Researcher: The target is a bacterial single-stranded DNA-binding protein: MYINKAMVYGNLTRDPEMKALPSGQQVTSFSLATNRVWKDKSGAKQESVDYHNIVMFAKLAELAAQYLKKGSAVFIEGRMQTRSWDDPTGKKYRTEIIADTMQFGPRASGATASGGYTQATSSKGSAVPAHEPLETIEYPEEDINPDDIPF

The starting binder is a nanobody: EVQLVESGGGLVQPGGSLRLSCAASRFISEFLLMYWVRQAPGKGLEWVSEIDQDGSSTKYPDSVKGRFTISRDNAKNTLYLQMNSLRPEDTAVYYCAAFQIGWDGDSVSLFDYRGQGTLVTVSS

The predicted pose of the binder on its target:
């Protein structure tokens, strides 16, 4: 059995970039920032940010380019794919998330006149129902012990 | 700098076969997508096949489906187009092309590369 799944919810760091290929396929790509919060050994609150390279095709790409902007919140589910290449400083690698589904966050759908819900593409994924914006989940960590992580 | 060089074109009779090859100056595993397009005399570019990075997805328009097969050999760094049951309307210059995404920090750039082309002529 093999599993290659990634799920990220975060904010775009810039407007998405889109290109239409001669095949009629559209490709959209952007960087997505996710925050992680924990308490260190002294009990002080810590935060870090990770960036994820998102690639979308076809209908997902069209919707992302149309509705997402810098700062938009979005949930992405897909598979990881690593590309490699050589440059003058050596062999380089880039891991990307190839999106299977997308759901807009409340600020991404903050154009309330336009619908106000999260939409996943209908082609392959079980869409998460668009009734609750992901950002309204307010479950702060109550008992975070940063010393529980042995790594 | 990316360079794509096609080969294998030539004159062939209707019903015949040709295999086109595309060599790249960089590893073809760097490209997100590779594809073939063609341009018949006096016409615009027509897409004829597409293959993803690992070959798990291939796509064809109805005009060539069942007759053309795209494939890639990442170890040999070569993209192929096998063309069978060729018809006079398949006469065109065939171009190898590649699509790349470049990342610099959180900035993304999209690049589309195309070779110089190889001529395929299908006639009696």
């Amino acid at each position: 059995m093999y599993i290659n799944k990634a799920m990220v919810y975060g904010n775009l760091t810039r407007d998405p970039e889109m290109k239409a290929l001669p095949s009629g396929q559209q490709v959209t790509s952007f960087s997505l920032a996710t925050n992680r919060v924990w308490k260190d050994k002294s009990g002080a609150k810590q935060e870090s940010v990770d960036y994820h390279n998102i690639v979308m095709f076809a209908k997902l790409a069209e919707l992302a380019a149309q509705y997402l902007k810098k700062g938009s919140a979005v949930f992405i589910e897909g598979r990881m794919q690593t590309r490699s290449w050589d440059d003058p400083t050596g062999k380089k690698y880039r891991t990307e998330i190839i999106a299977d589904t997308m759901q807009f966050g409340p600020r991404a759908s903050g154009a309330t006149a336009s619908g106000g819900y999260t939409q996943a593409t209908s082609s392959k994924g079980s869409a998460v129902p668009a009734h609750e914006p992901l950002e309204t989940i307010e479950y702060p960590e109550e008992d975070i012990n940063p010393d529980d992580i042995p790594f | 700098e990316v360079q794509l060089v096609e080969s294998g074109g030539g004159l062939v009779q209707p019903g015949g076969s040709l295999r086109l090859s595309c060599a790249a100056s960089r590893f073809i595993s760097e490209f997100l997508l590779m594809y073939w397009v063609r341009q018949a005399p006096g016409k615009g570019l027509e897409w004829v096949s597409e293959i993803d990075q690992d070959g798990s997805s291939t796509k064809y328009p109805d005009s060539v489906k069942g007759r053309f097969t795209i494939s890639r050999d990442n170890a040999k760094n070569t993209l192929y187009l096998q063309m069978n049951s060729l018809r006079p309307e398949d006469t065109a210059v065939y171009y190898c092309a590649a699509f790349q995404i470049g990342w610099d920090g959180d900035s993304v750039s999209l690049f589309d590369y195309r070779g110089q082309g190889t001529l395929v002529t299908v006639s009696s």

Where do they meet?

Modeller: On target strands bearing Val27, Phe57, Arg83 and Glu96, and loops bearing Arg14 and Pro22. The binder's CDR3 supplies much of the contact. Numbering is sequential along each chain, without an antibody scheme. All structures and outcomes here are computed, and none is measured.

Researcher: Is binding impaired by mutating the binder's tryptophan 103 to phenylalanine?

Modeller: No, it is predicted to be preserved. This CDR3 tryptophan lies against target Ser29, Phe30, Ser31, Asn53 and Arg94 and hydrogen-bonds to Glu96. Phenylalanine loses that bond but meets target Asn53, Val55 and Glu96, perhaps compensating. The start remains our reference, the best design so far.

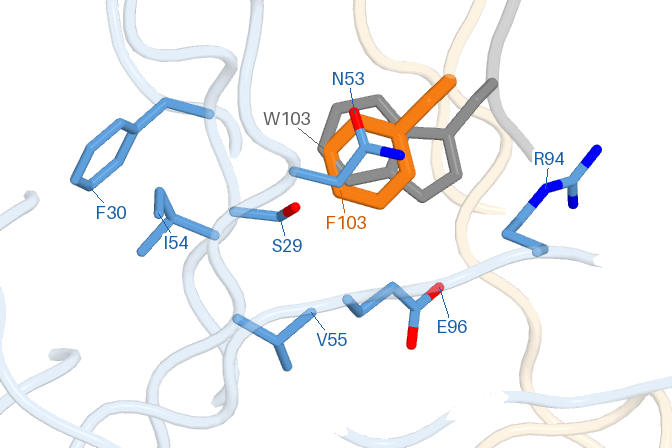
Tryptophan 103 to phenylalanine, with the old side chain gray, the new orange, and target residues including Asn53 and Glu96 blue. These views use one predicted model apiece and draw its polar contacts as dashes; the text follows the consensus of the predictions, so the two can differ.

Researcher: Would glutamate 30 to aspartate with aspartate 106 to serine be preferred?

Modeller: No, the reference is predicted to bind far better. Its CDR1 Glu30 contacts target Arg83 and Trp85, while CDR3 Asp106 hydrogen-bonds to target Thr13 and salt-bridges Arg14. Serine lacks that charge, but the variant cannot be placed reliably, and either mutation could be responsible.

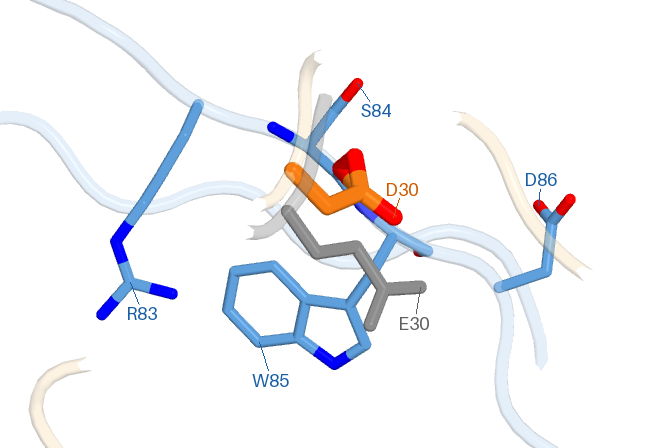
Glutamate 30 to aspartate, beside target Arg83 and Trp85.

Researcher: With tryptophan 103 to arginine and aspartate 106 to serine, would the binder lose grip?

Modeller: Yes, its modelled grip loosens, and its placement is uncertain. Adding positive charge and removing negative charge may suit the target's Arg14 and Arg94 poorly.

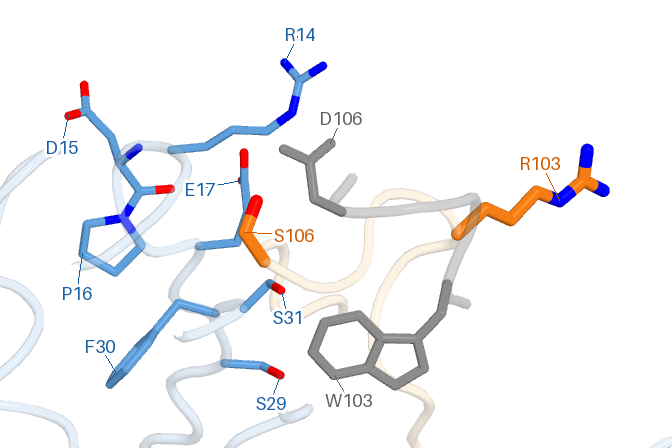
Tryptophan 103 to arginine and aspartate 106 to serine, overlaid on the reference pose near target Arg14 and Phe30.

Researcher: Would the leucine 110 to tryptophan variant bind weaker or stronger?

Modeller: Stronger, the predictions say. The larger CDR3 side chain keeps leucine's contacts with target Glu17, Met18 and Lys19 and also reaches Val27, plausibly burying more nonpolar surface. Binder Trp47 gains target Pro22, while binder Asp112 leaves target Lys19. This becomes the reference.

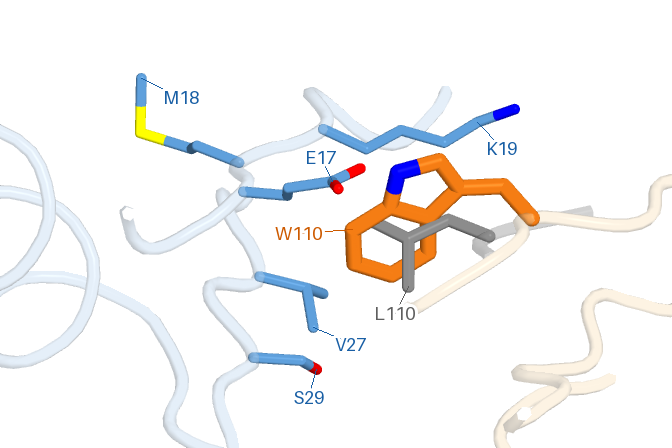
Leucine 110 to tryptophan, beside target Glu17, Lys19 and Val27.

Researcher: How does binding shift, if at all, with glutamate 30 to arginine?

Modeller: Predicted binding shifts downward. Arginine keeps the backbone hydrogen bond to target Arg83 and the packing against Trp85. It loses glutamate's contact with target Ser84 and bond to the Trp85 backbone, which may explain the drop despite a new salt bridge between binder Asp54 and target Arg79.

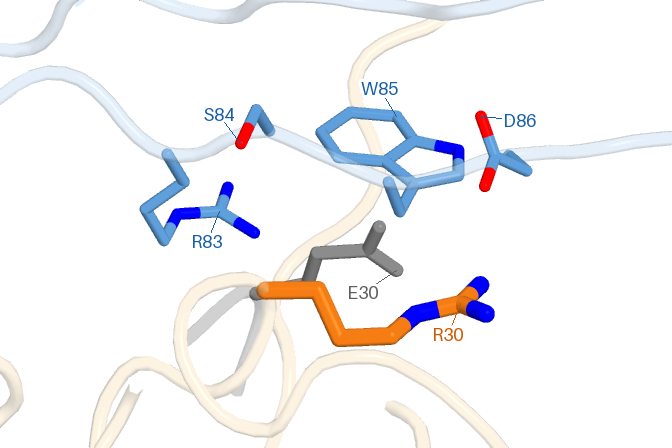
Glutamate 30 to arginine, beside target Arg83, Ser84 and Trp85.

Researcher: Is binding impaired by the binder's serine 29 to arginine with glycine 102 to glutamate?

Modeller: No, computed binding is preserved. Either residue at CDR1 position 29 only grazes target Arg83 and Ser84, and CDR3 position 102 trades a faint touch on target Arg94 for one on Trp85. Neither mutation is kept.

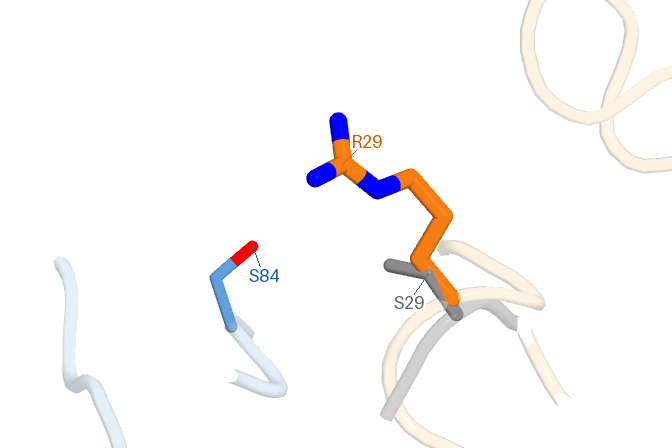
Serine 29 to arginine, beside target Ser84.

Researcher: Would tryptophan 103 to tyrosine with aspartate 106 to serine be preferred?

Modeller: No, the reference is expected to bind better. Tyrosine retains target Asn53, Arg94 and the Glu96 hydrogen bond, but loses Ser29, Phe30 and Ser31. Serine makes only a backbone hydrogen bond to target Arg14, giving up the salt bridge and Thr13. Both losses may contribute.

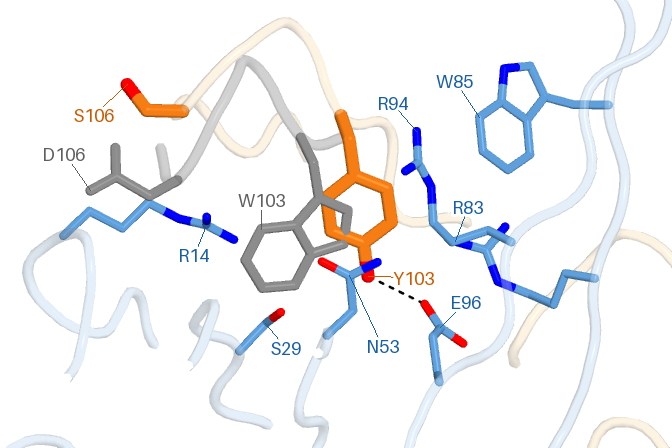
Tryptophan 103 to tyrosine and aspartate 106 to serine, beside target Arg14, Asn53 and Glu96.

Researcher: Would tryptophan 103 to serine with aspartate 106 to isoleucine cost grip?

Modeller: Yes, predicted grip loosens greatly. No dependable pose emerges, but removing both the broad ring and the charge that pairs with target Arg14 plausibly leaves CDR3 poorly anchored.

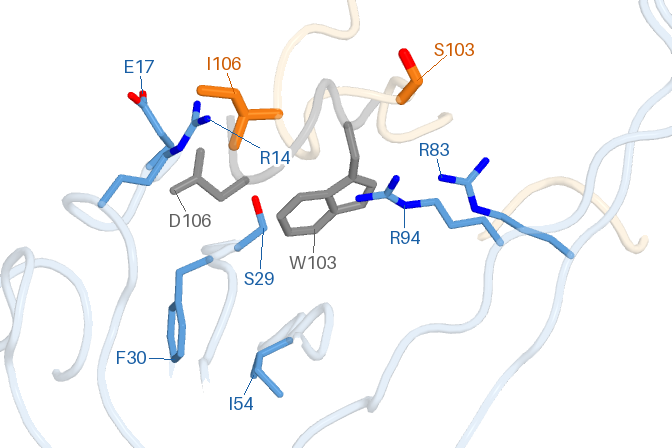
Tryptophan 103 to serine and aspartate 106 to isoleucine, beside target Arg14, Phe30 and Arg94.

Researcher: On the reference carrying Trp110, would tryptophan 103 to phenylalanine bind weaker or stronger?

Modeller: Weaker, by prediction. Phenylalanine touches target Ser29, Asn53 and Glu96, but loses Phe30, Ser31 and the Glu96 hydrogen bond. Similar losses are tolerated in the starting design, so the cost seems to depend on the surrounding sequence.

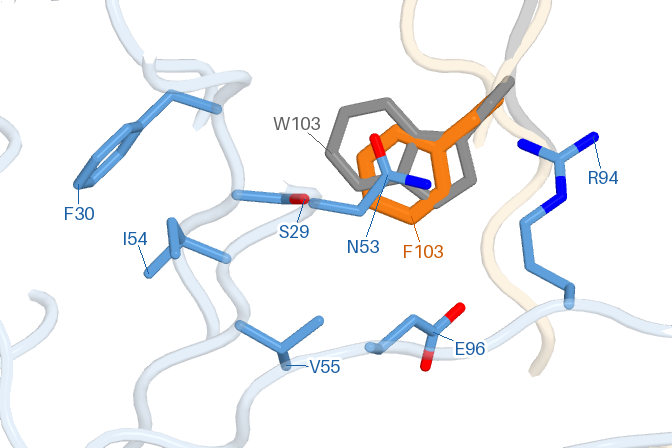
Tryptophan 103 to phenylalanine, beside target Ser29, Asn53 and Glu96.

Researcher: How does binding shift with valine 108 to arginine?

Modeller: It is computed to shift downward. This CDR3 valine rests against target Ser29. A long, charged replacement may fit poorly there, though the variant's geometry is too uncertain to tell.

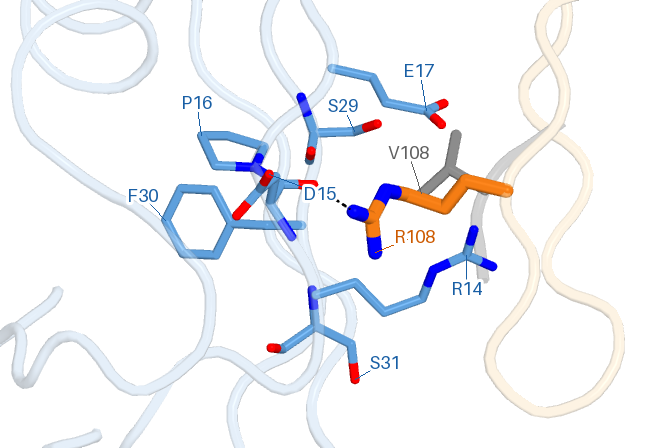
Valine 108 to arginine, beside target Arg14, Glu17 and Ser29.

Researcher: Is binding impaired by isoleucine 101 to threonine?

Modeller: No, modelled binding holds. This CDR3 position keeps its backbone bond to target Arg83 and exchanges packing against Val55 for hydrogen bonds to Arg83 and Glu96, apparently an even trade. The reference keeps isoleucine.

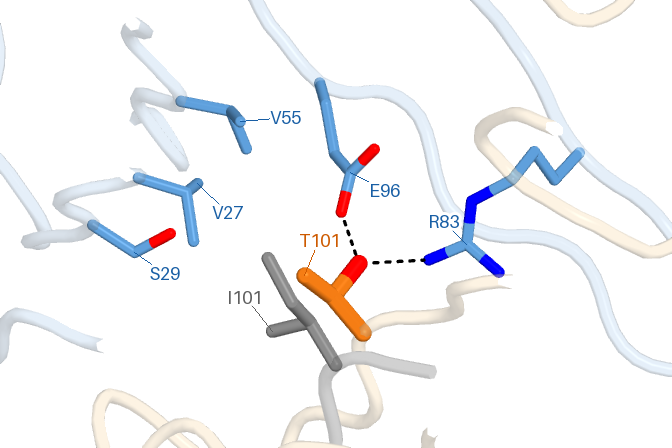
Isoleucine 101 to threonine, beside target Val55, Arg83 and Glu96.

Researcher: Would glycine 102 to valine with tryptophan 110 to leucine be preferred?

Modeller: Yes, it is predicted to bind better, and becomes the reference. Glycine brushes target Arg94, whereas valine has no stable partner. Leucine gives up target Val27, binder Asp112 regains target Lys19, and binder Gln53 loses target Gln81. These contacts do not explain the gain. Val102 is now the only difference from the start, suggesting that it helps, perhaps by restraining the loop.

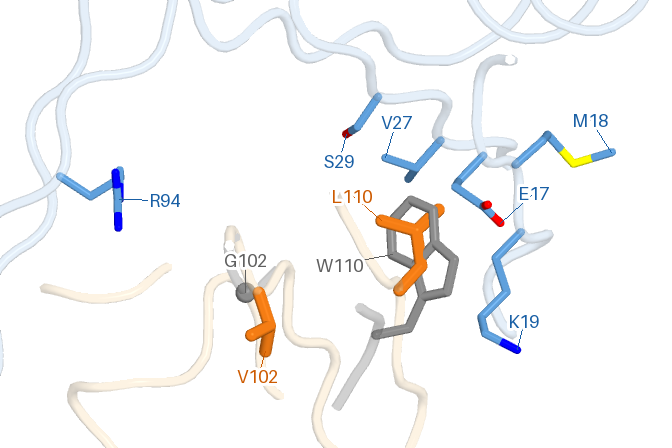
Tryptophan 110 to leucine and glycine 102 to valine, beside target Lys19, Val27 and Arg94.

Researcher: Would leucine 33 to methionine with isoleucine 101 to tryptophan loosen the grip?

Modeller: Yes, a large loss is predicted, with no trustworthy pose. CDR1 Leu33 only skims target Leu21, while binder Ile101 sits against target Val55. Tryptophan may crowd that spot, but the two mutations' effects cannot be separated.

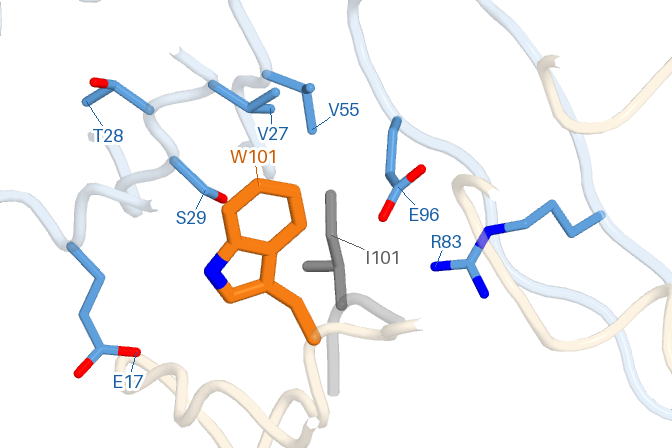
Isoleucine 101 to tryptophan, beside target Val27, Val55 and Arg83.

Researcher: Would glutamine 100 to tryptophan make binding weaker or stronger?

Modeller: Probably neither; the predictions are roughly equal. Either CDR3 residue scarcely reaches target Arg83, so the added bulk seems unused. Glutamine stays.

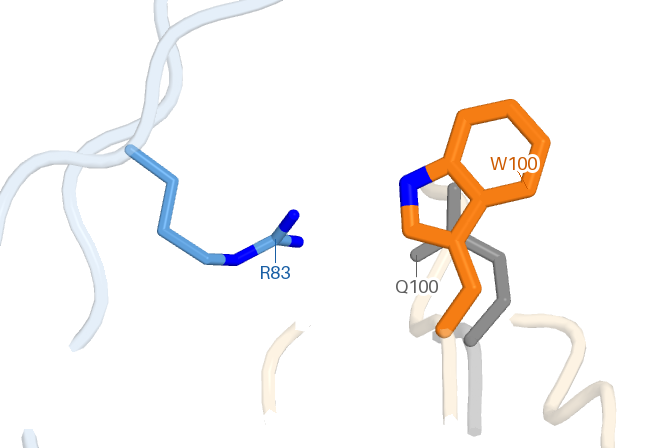
Glutamine 100 to tryptophan, beside target Arg83.

Researcher: How does binding shift with phenylalanine 99 to glutamine?

Modeller: Sharply downward, in the predictions. The CDR3 ring covers target Lys19, Leu21 and Val27. The variant has no reliable placement, but a polar amide probably serves this largely nonpolar patch poorly.

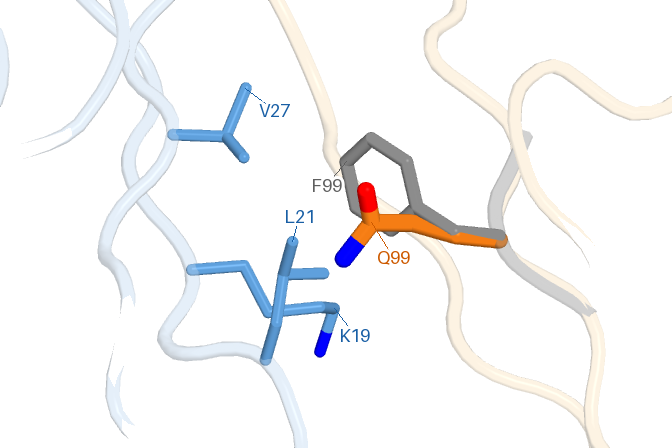
Phenylalanine 99 to glutamine, overlaid on the reference pose near target Lys19, Leu21 and Val27.

Researcher: Is binding impaired by phenylalanine 27 to tyrosine with leucine 33 to phenylalanine?

Modeller: Not at all; predicted binding is enhanced, and both CDR1 mutations are kept. Position 27 loses its contact with target Asp86, while position 33 goes from skimming target Leu21 to packing against Leu21 and Phe57. Fuller hydrophobic contact could explain the gain, though neither mutation appears alone.

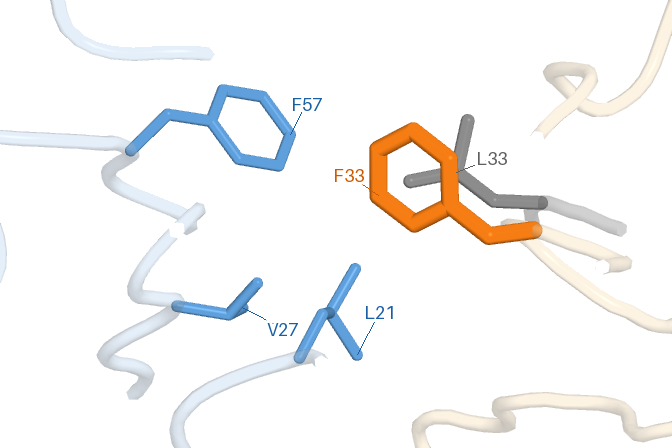
Leucine 33 to phenylalanine, beside target Leu21, Val27 and Phe57.

Researcher: Which design is best overall?

Modeller: The one carrying Tyr27, Phe33 and Val102: EVQLVESGGGLVQPGGSLRLSCAASRYISEFLFMYWVRQAPGKGLEWVSEIDQDGSSTKYPDSVKGRFTISRDNAKNTLYLQMNSLRPEDTAVYYCAAFQIVWDGDSVSLFDYRGQGTLVTVSS

It is predicted to bind far better than the start, with moderate confidence in its interface.

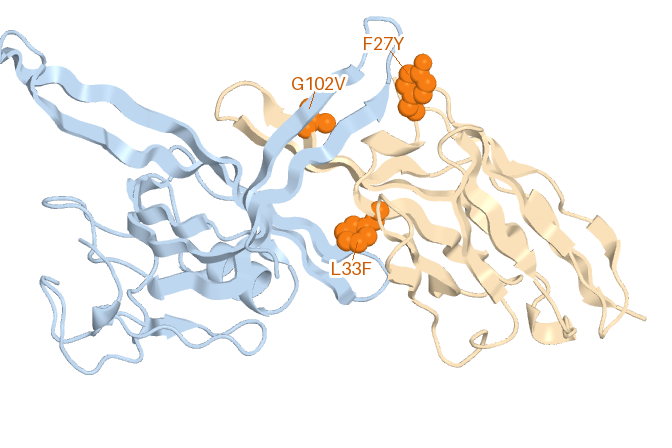
The whole final complex, with the target pale blue, the binder pale orange, and side chains differing from the start as orange spheres.

Researcher: What does this target want from a binder?

Modeller: The predictions favor aromatic cover for target Leu21, Val27 and Phe57, supplied by binder Phe99 and probably Phe33. In CDR3 they favor tryptophan at 103, reaching target Glu96, and valine at 102 and 108. Position 101 accepts isoleucine or threonine. Position 110 suits a hydrophobic residue, with tryptophan ahead of leucine when 102 is glycine. Binder Glu30 beside target Trp85 and binder Asp106 facing target Arg14 look worth keeping, although Asp106 never changes alone.

They disfavor arginine at 30 or 108, glutamine at 99, replacing 103 and 106 together, and pairing Met33 with Trp101. Extra bulk that hardly reaches the target, as at 100, brings no predicted benefit.